# Editing a minibinder against a PEGA domain-containing protein

The target was a PEGA domain-containing protein from Pseudomonadales.

Target sequence: MRFWLLALLSMVISGCITPYESDSPDSVELLSNYPILRLDGNPVQDPYRVLMSAGEHEIEIQFKTYSNEPICRFVLDAIDNTRYEVTDSGDEFPLTLYRWVYVNKLWSRRTAPLNPLSCN

Starting binder sequence: GLIEFLEYLYEIVIEIRRRRDERIRRLLIERFRNEIRQYYRETGGAGAREIRRTVRIYYRLIYA

Predicted starting complex, target first:
Amino acid sequence: MRFWLLALLSMVISGCITPYESDSPDSVELLSNYPILRLDGNPVQDPYRVLMSAGEHEIEIQFKTYSNEPICRFVLDAIDNTRYEVTDSGDEFPLTLYRWVYVNKLWSRRTAPLNPLSCN
Amino acid sequence: GLIEFLEYLYEIVIEIRRRRDERIRRLLIERFRNEIRQYYRETGGAGAREIRRTVRIYYRLIYA
Repeated sequence: MRFWLLALLSMVISGCITPYESDSPDSVELLSNYPILRLDGNPVQDPYRVLMSAGEHEIEIQFKTYSNEPICRFVLDAIDNTRYEVTDSGDEFPLTLYRWVYVNKLWSRRTAPLNPLSCN
Repeated sequence: GLIEFLEYLYEIVIEIRRRRDERIRRLLIERFRNEIRQYYRETGGAGAREIRRTVRIYYRLIYA
């Protein structure tokens, strides 16, 4: 009798349901308007949206235009639970990586511009 | 040339239509517009009539 109850209890304990909103190890989101090729040397699945952990990452993005296709390389020290965005810039390099600012429950503006190490 | 550029733009249109995430769609639409401006700057406006005609069609595909 008690053996069956202990066996049922063990199954319930082993079958613990993890909360849906548990933290993911990939808590950093990067969006890009140009194809992201690699994250830390590994090909990415979605070229326009990559999830990654906090910490230092190497990111390769192809600045694929009508006339040429240089590869821009970034080193990002990613902050946990943060969103980043790569887009065109008018500056020395063709692409810039921005951090999004979350103010008053809204993503408000791009900040902390990061230039690529190279685009060639 | 002009035809190759319009084909390149069409590839961007297709990618915009595949995306359900409005943040990614916004980024790709911004790229689409920037590529047209850049082409016009580089060529001095070559093929402007054909570009306007084709882009009108492409906008219907984007916002359909």

Every effect reported here rests on a computed assessment of a predicted interface, so neither structures nor outcomes were measured.

## Round 1: A46K

Binder loop residue A46, which had no stable contact with the target, became lysine. The edit was predicted to be advantageous, and the variant became the reference, the best design so far and the base for further edits. K46 made no stable contact either. Around target Y66, binder E42 and T43 gained contacts while F5 lost its packing, but these shifts did not clearly explain the gain.

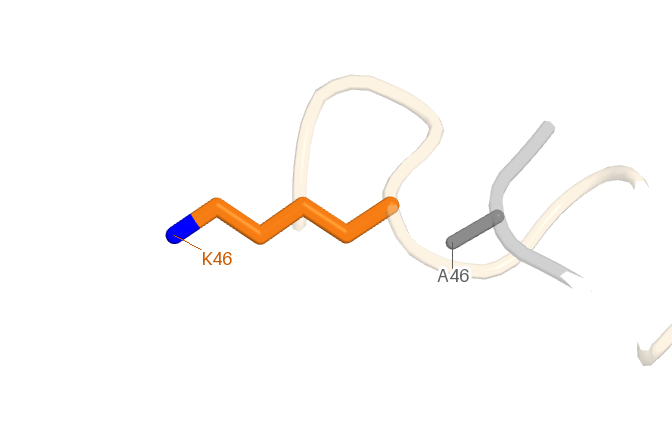
A46K, with the old side chain gray and the new one orange; target residues, otherwise blue, are too distant to appear. The close-ups each come from a single predicted structure, whose polar contacts are dashed; the text goes by what most predictions agree on, which may be fewer bonds.

## Round 2: Y8F/R19Q/E42D

In the reference, Y8 in helix 1 lay against target K64, loop residue R19 formed a salt bridge with target D46, and E42 in helix 2 hydrogen-bonded to target T65, Y66 and S67. Together the edits were predicted to be advantageous, and all were kept.

F8 packed against target T65 and Y66, Q19 only grazed target Y48, and the shorter D42 had no stable contact. Binder F5 returned to target Y66, and binder R31 gained a hydrogen bond to the backbone of target K64. Better aromatic packing may have outweighed the lost polar contacts, though no single edit could be credited.

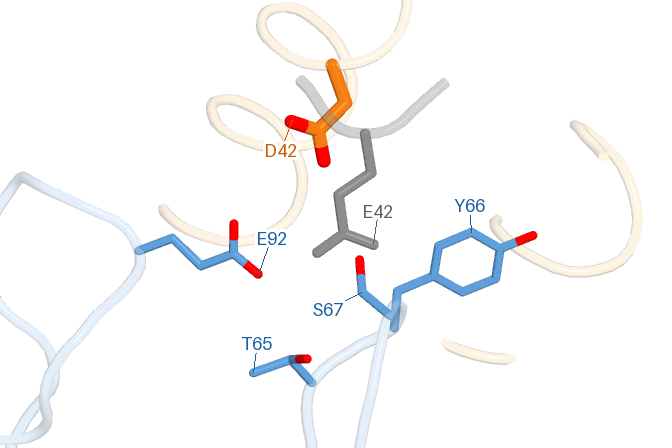
E42D, with target T65, Y66, S67 and E92.

## Round 3: R31Q

Binder R31, in helix 2, hydrogen-bonded to the backbone of target N33 and K64 and rested against target N33 and Y34. Glutamine here was predicted to be severely damaging and was dropped. The binder could no longer be placed with confidence, probably because glutamine lacks the reach and the guanidinium group needed to bridge those target loops.

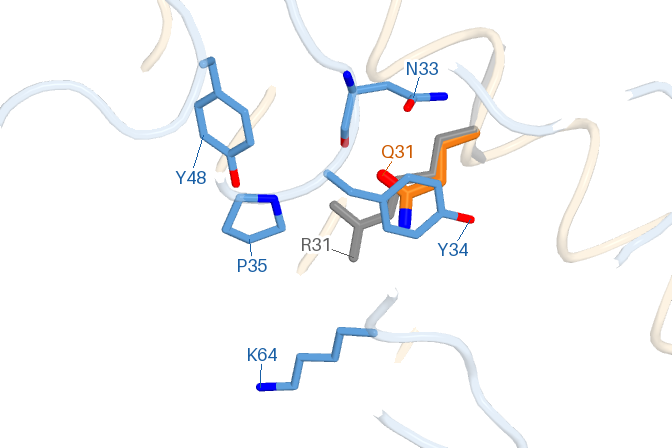
R31Q overlaid on the reference pose, with target N33, Y34, P35, Y48 and K64.

## Round 4: R23P/L28F/D42R

Along binder helix 2, R23 formed a salt bridge with target E29 and touched target L31, L28 packed against target N33 and Y48, and D42 had no regular partner. The combination was predicted to be damaging, so the reference stood. P23 touched target W100 instead, F28 kept the leucine's partners, and R42 brushed target Y66 and S67. The missing salt bridge was a plausible cause, although this round did not isolate it.

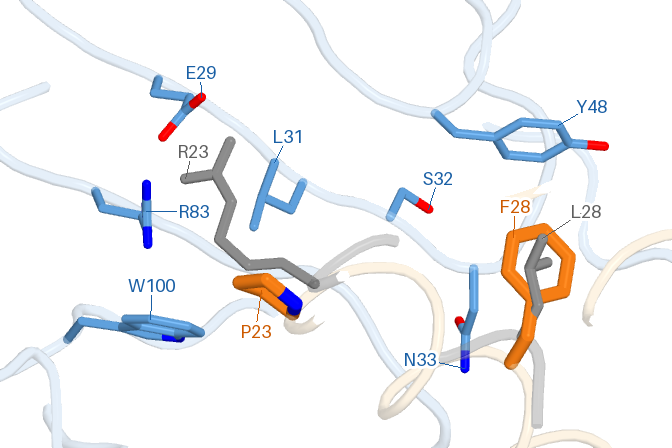
R23P and L28F, with target E29, L31, N33, Y48, R83 and W100.

## Round 5: E15S/I24V/D42V

Binder E15 in helix 1 hydrogen-bonded to target Y48, I24 in helix 2 lay against target Y48 and R49, and D42 was unengaged. This set also came out as damaging in the prediction and was discarded. S15 touched target Y48 without the hydrogen bond, V24 no longer reached target R49, and V42 found no partner. The smaller side chains may have loosened the fit around target Y48.

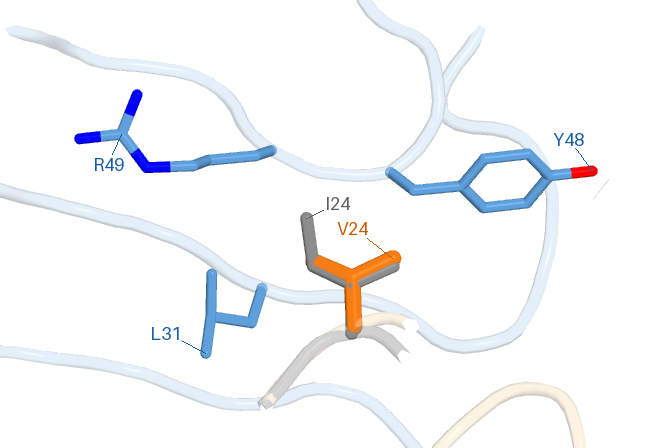
I24V, with target L31, Y48 and R49.

## Round 6: I24R

Arginine replaced binder I24, which sat against target Y48 and R49. The predicted effect was strongly damaging, and isoleucine stayed. No reliable binding arrangement emerged. A long, positive side chain probably suited this compact packing site poorly, particularly beside the positive charge of target R49.

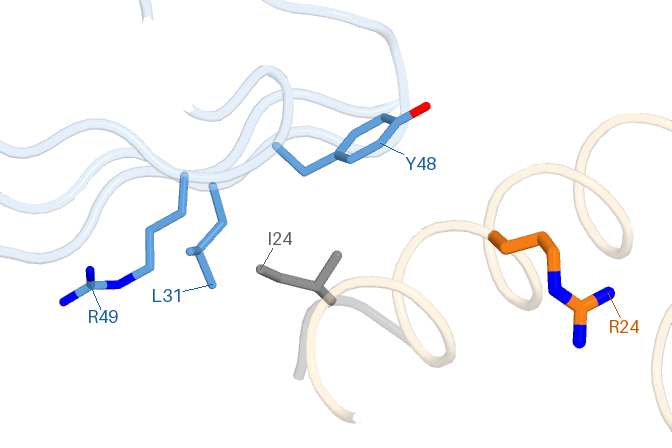
I24R overlaid on the reference pose, with target L31, Y48 and R49.

## Round 7: R31G

This edit removed the binder side chain that linked the backbone of target N33 and K64 and leaned on target Y34. It was predicted to be highly damaging and was not kept. The binder's position became uncertain. Glycine could replace none of the side-chain contacts and may also have destabilized helix 2.

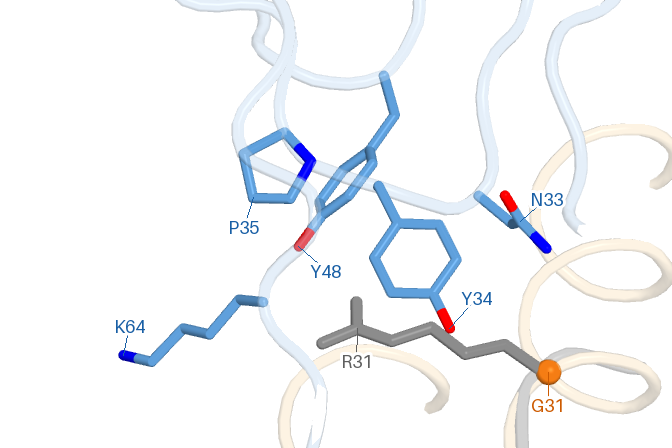
R31G overlaid on the reference pose, with target N33, Y34, P35, Y48 and K64.

## Round 8: I3L/E4D/G47Y

Binder E4, early in helix 1, touched target Y66, while its neighbour I3 and loop residue G47 had no lasting target contact. The prediction rated the set advantageous, making it the new reference. D4 still touched target Y66, and L3 and Y47 remained unengaged, so the contacts did not explain the improvement.

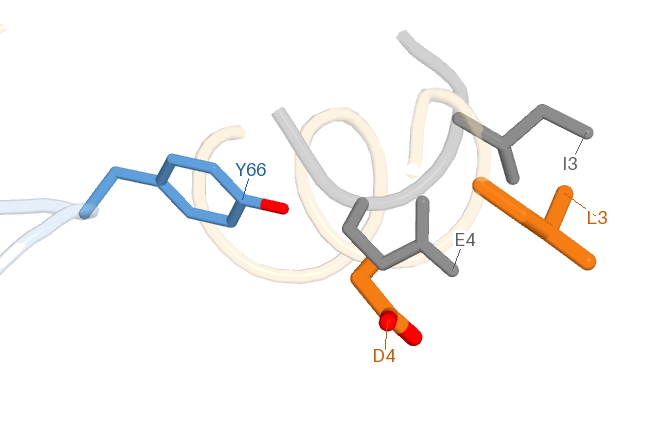
E4D and I3L, with target Y66.

## Round 9: E15Y

Binder E15, which in this reference packed against target Y48, became tyrosine. Predicted to be severely damaging, the edit was set aside. There was no trustworthy complex to inspect, but the bulky ring may have crowded target Y48 where the flexible glutamate had fitted.

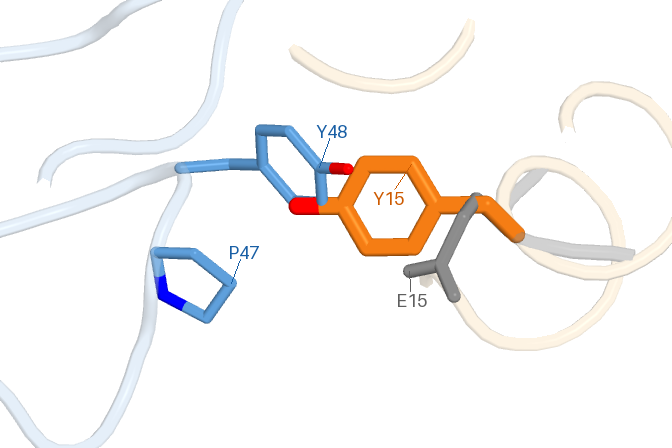
E15Y overlaid on the reference pose, with target P47 and Y48.

## Round 10: F8M/E15P/R31K

Binder F8 packed against target T65 and Y66, E15 against target Y48, and R31 bonded to the backbone of target N33 and K64. Changing them together was predicted to be strongly damaging, and the reference was retained. The variant had no dependable placement. Lysine keeps the charge but not arginine's spread of hydrogen-bond donors, and proline could have disrupted helix 1. The individual effects could not be separated.

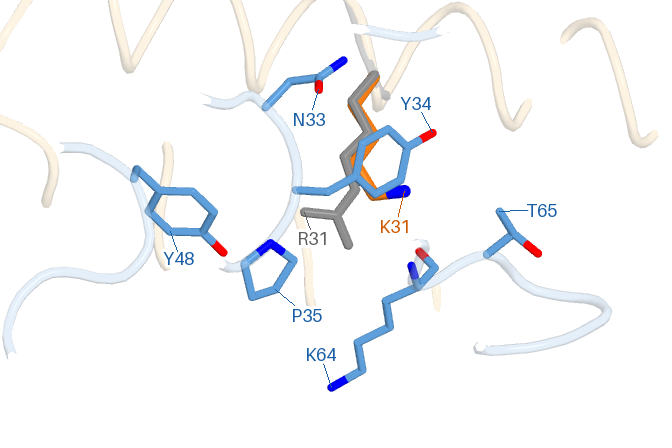
R31K overlaid on the reference pose, with target N33, Y34, P35, Y48, K64 and T65.

## Round 11: Y10L

Binder Y10, in helix 1, had no stable target contact. Leucine in its place was predicted to be damaging and was dropped. L10 was equally unengaged, and binder L27 even gained packing against target L31. The contacts did not account for the loss; the tyrosine may have supported the binder's own fold.

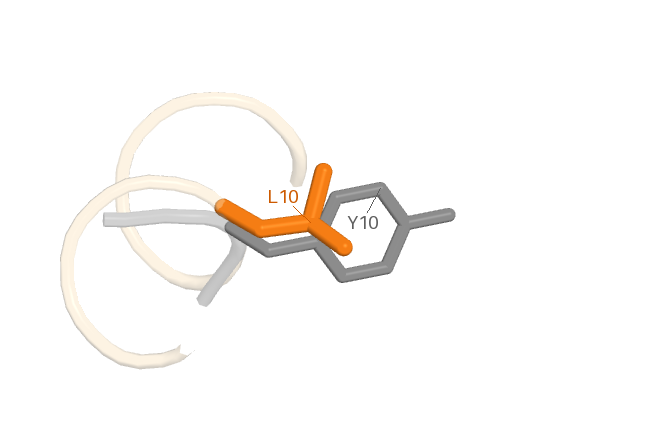
Y10L, with no target residue near enough to show.

## Round 12: F5L

Leucine replaced binder F5, whose ring lay against target Y66 from helix 1. The prediction marked this as damaging, so phenylalanine stayed. L5 still touched target Y66 and binder D42 gained a hydrogen bond to it, but binder G1 and D4 lost their contacts there. The aromatic ring probably helped seat the start of the helix.

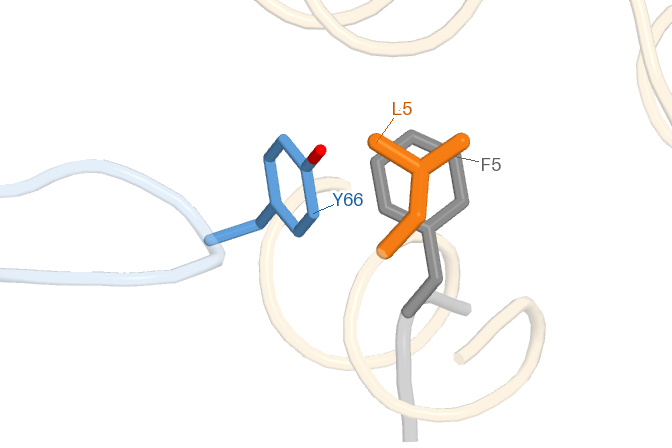
F5L, with target Y66.

## Round 13: R23Q

Binder R23 paired with target E29 and packed against target L31 and R83, close to the like charges of target R49 and R83. Neutral glutamine was predicted to be damaging and was not carried forward. Like the earlier proline, Q23 touched only target W100. The salt bridge and packing were apparently worth more than relief from the nearby positive charges.

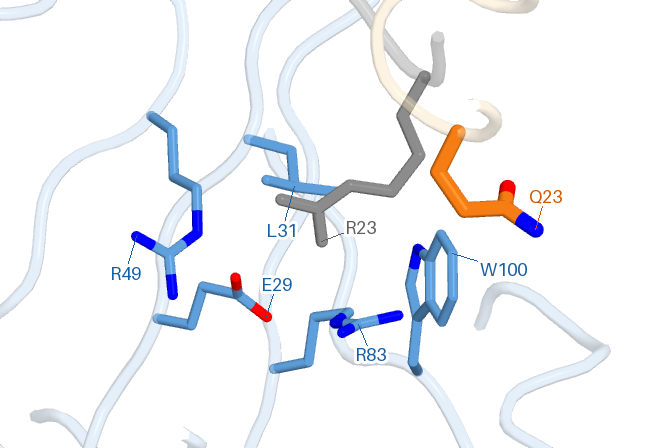
R23Q, with target E29, L31, R49, R83 and W100.

## Round 14: F5Y/F8L/R31H

Binder F5 and F8 both lay against target Y66, while R31 bridged the backbone of target N33 and K64. The combined edit was predicted to be highly damaging, leaving the reference unchanged. No convincing complex was obtained. Given the earlier single edits of R31, the short histidine may have been enough to cause this, though the other edits could have contributed.

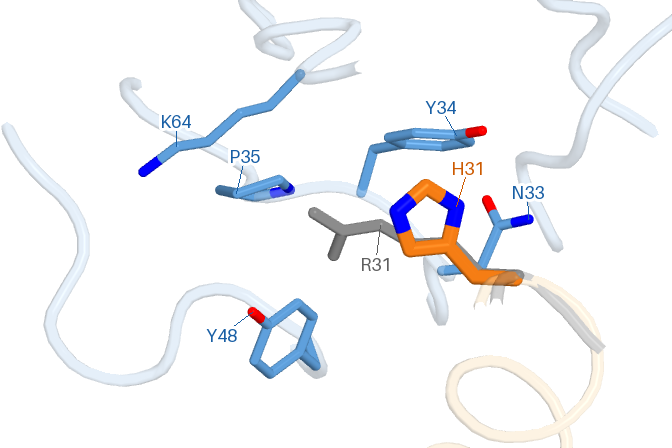
R31H overlaid on the reference pose, with target N33, Y34, P35, Y48 and K64.

## Round 15: F8L/Q19Y/N34R

Binder F8 packed against target T65 and Y66, Q19 in the loop grazed target Y48, and N34 in helix 2 just reached target D88. The set was predicted to be damaging and was discarded.

The variant nevertheless gained contacts. L8 also reached target K64, Y19 hydrogen-bonded to target D46, and R34 bonded to target T87 and formed a salt bridge with target D88. However, binder G1 and D4 left target Y66, and binder I24 left target Y48. The new interactions may have come at the expense of the existing fit.

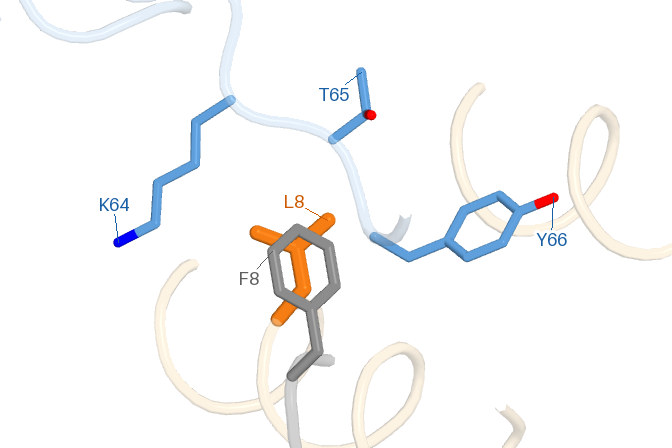
F8L, with target K64, T65 and Y66.

## Round 16: F5L/E15R/R23E

Binder F5 touched target Y66, E15 touched target Y48, and R23 formed the salt bridge with target E29. These edits, which included two charge reversals, were predicted to be severely damaging, and none was kept. The binding mode was unresolved. E23 probably repelled target E29, R15 may have crowded target Y48, and F5L had already been unfavorable alone.

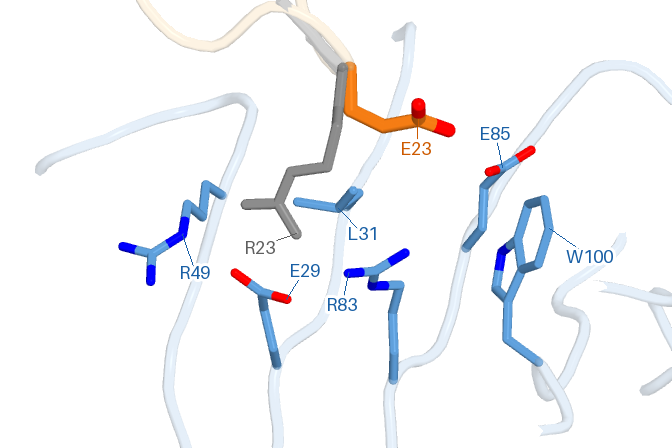
R23E overlaid on the reference pose, with target E29, L31, R49, R83, E85 and W100.

## Round 17: F5Y/L28I/R31I

Binder F5 lay against target Y66, L28 against target N33 and Y48, and R31 held the backbone of target N33 and K64. The predicted outcome was strongly damaging, and the reference stood. As with every replacement of R31, the binder could not be reliably positioned. Isoleucine's inability to form side-chain hydrogen bonds was a likely reason, though it was not tested alone.

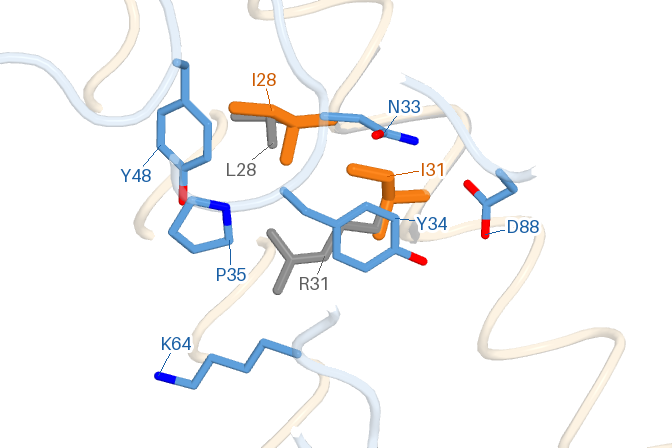
R31I and L28I overlaid on the reference pose, with target N33, Y34, P35, Y48, K64 and D88.

## Round 18: E35S

Binder E35, in helix 2, touched target T65 and hydrogen-bonded to the backbone of target Y66. Shortening it to serine was predicted to be advantageous, and the edit was kept.

S35 made no stable contact, and binder G1 and D4 lost theirs with target Y66. In exchange, binder L27 packed against target L31 and S32, and binder E30 hydrogen-bonded to target T87. The smaller residue may have let helix 2 settle more closely onto the target's strands.

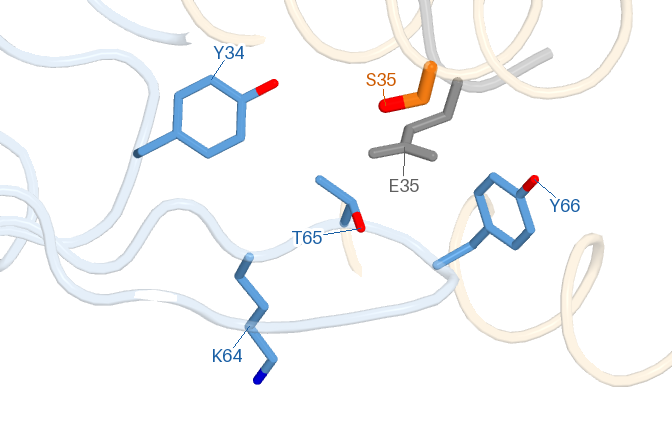
E35S, with target Y34, K64, T65 and Y66.

## The final design

The best design was the round 18 variant, carrying I3L/E4D/Y8F/R19Q/E35S/E42D/A46K/G47Y. Together these edits were predicted to be highly advantageous relative to the start, and the interface was modelled with confidence.

Final binder sequence: GLLDFLEFLYEIVIEIRRQRDERIRRLLIERFRNSIRQYYRDTGGKYAREIRRTVRIYYRLIYA

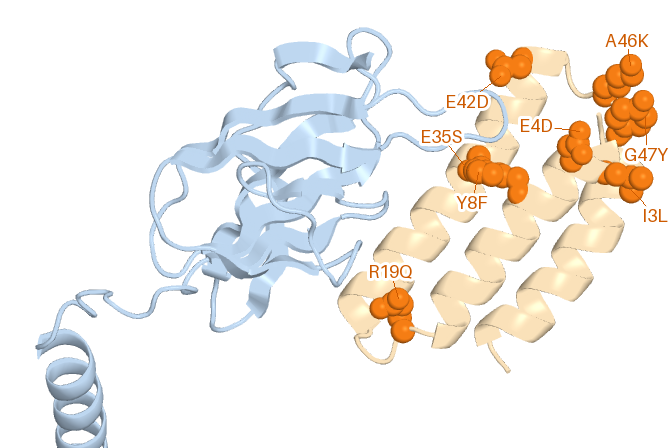
The final complex, with the target pale blue, the binder pale orange and side chains that differ from the start as orange spheres.

## What this target wants from a binder

The predictions most clearly favored arginine at binder position 31, reaching the backbone of target N33 and K64. They also favored arginine at 23, paired with target E29, and isoleucine at 24, against target Y48 and R49. Binder L27 and L28 extended this hydrophobic face around target N33, while binder E30 and N34 made polar contacts with target T87, R110 and D88, though none of these binder residues was edited alone.

Around target Y66, the favored design had phenylalanines at binder positions 5 and 8, supported by Q38, Y39 and D42, with a small serine at 35. Beside target Y48, no variant improved on glutamate at binder position 15.

The predictions argued against replacing binder R31, removing the positive charge at 23, putting arginine at 24 or a bulky ring at 15, and trading the aromatics at 5 or 10 for leucine. Added contacts did not guarantee a better prediction, and positions without target contacts mattered in both directions.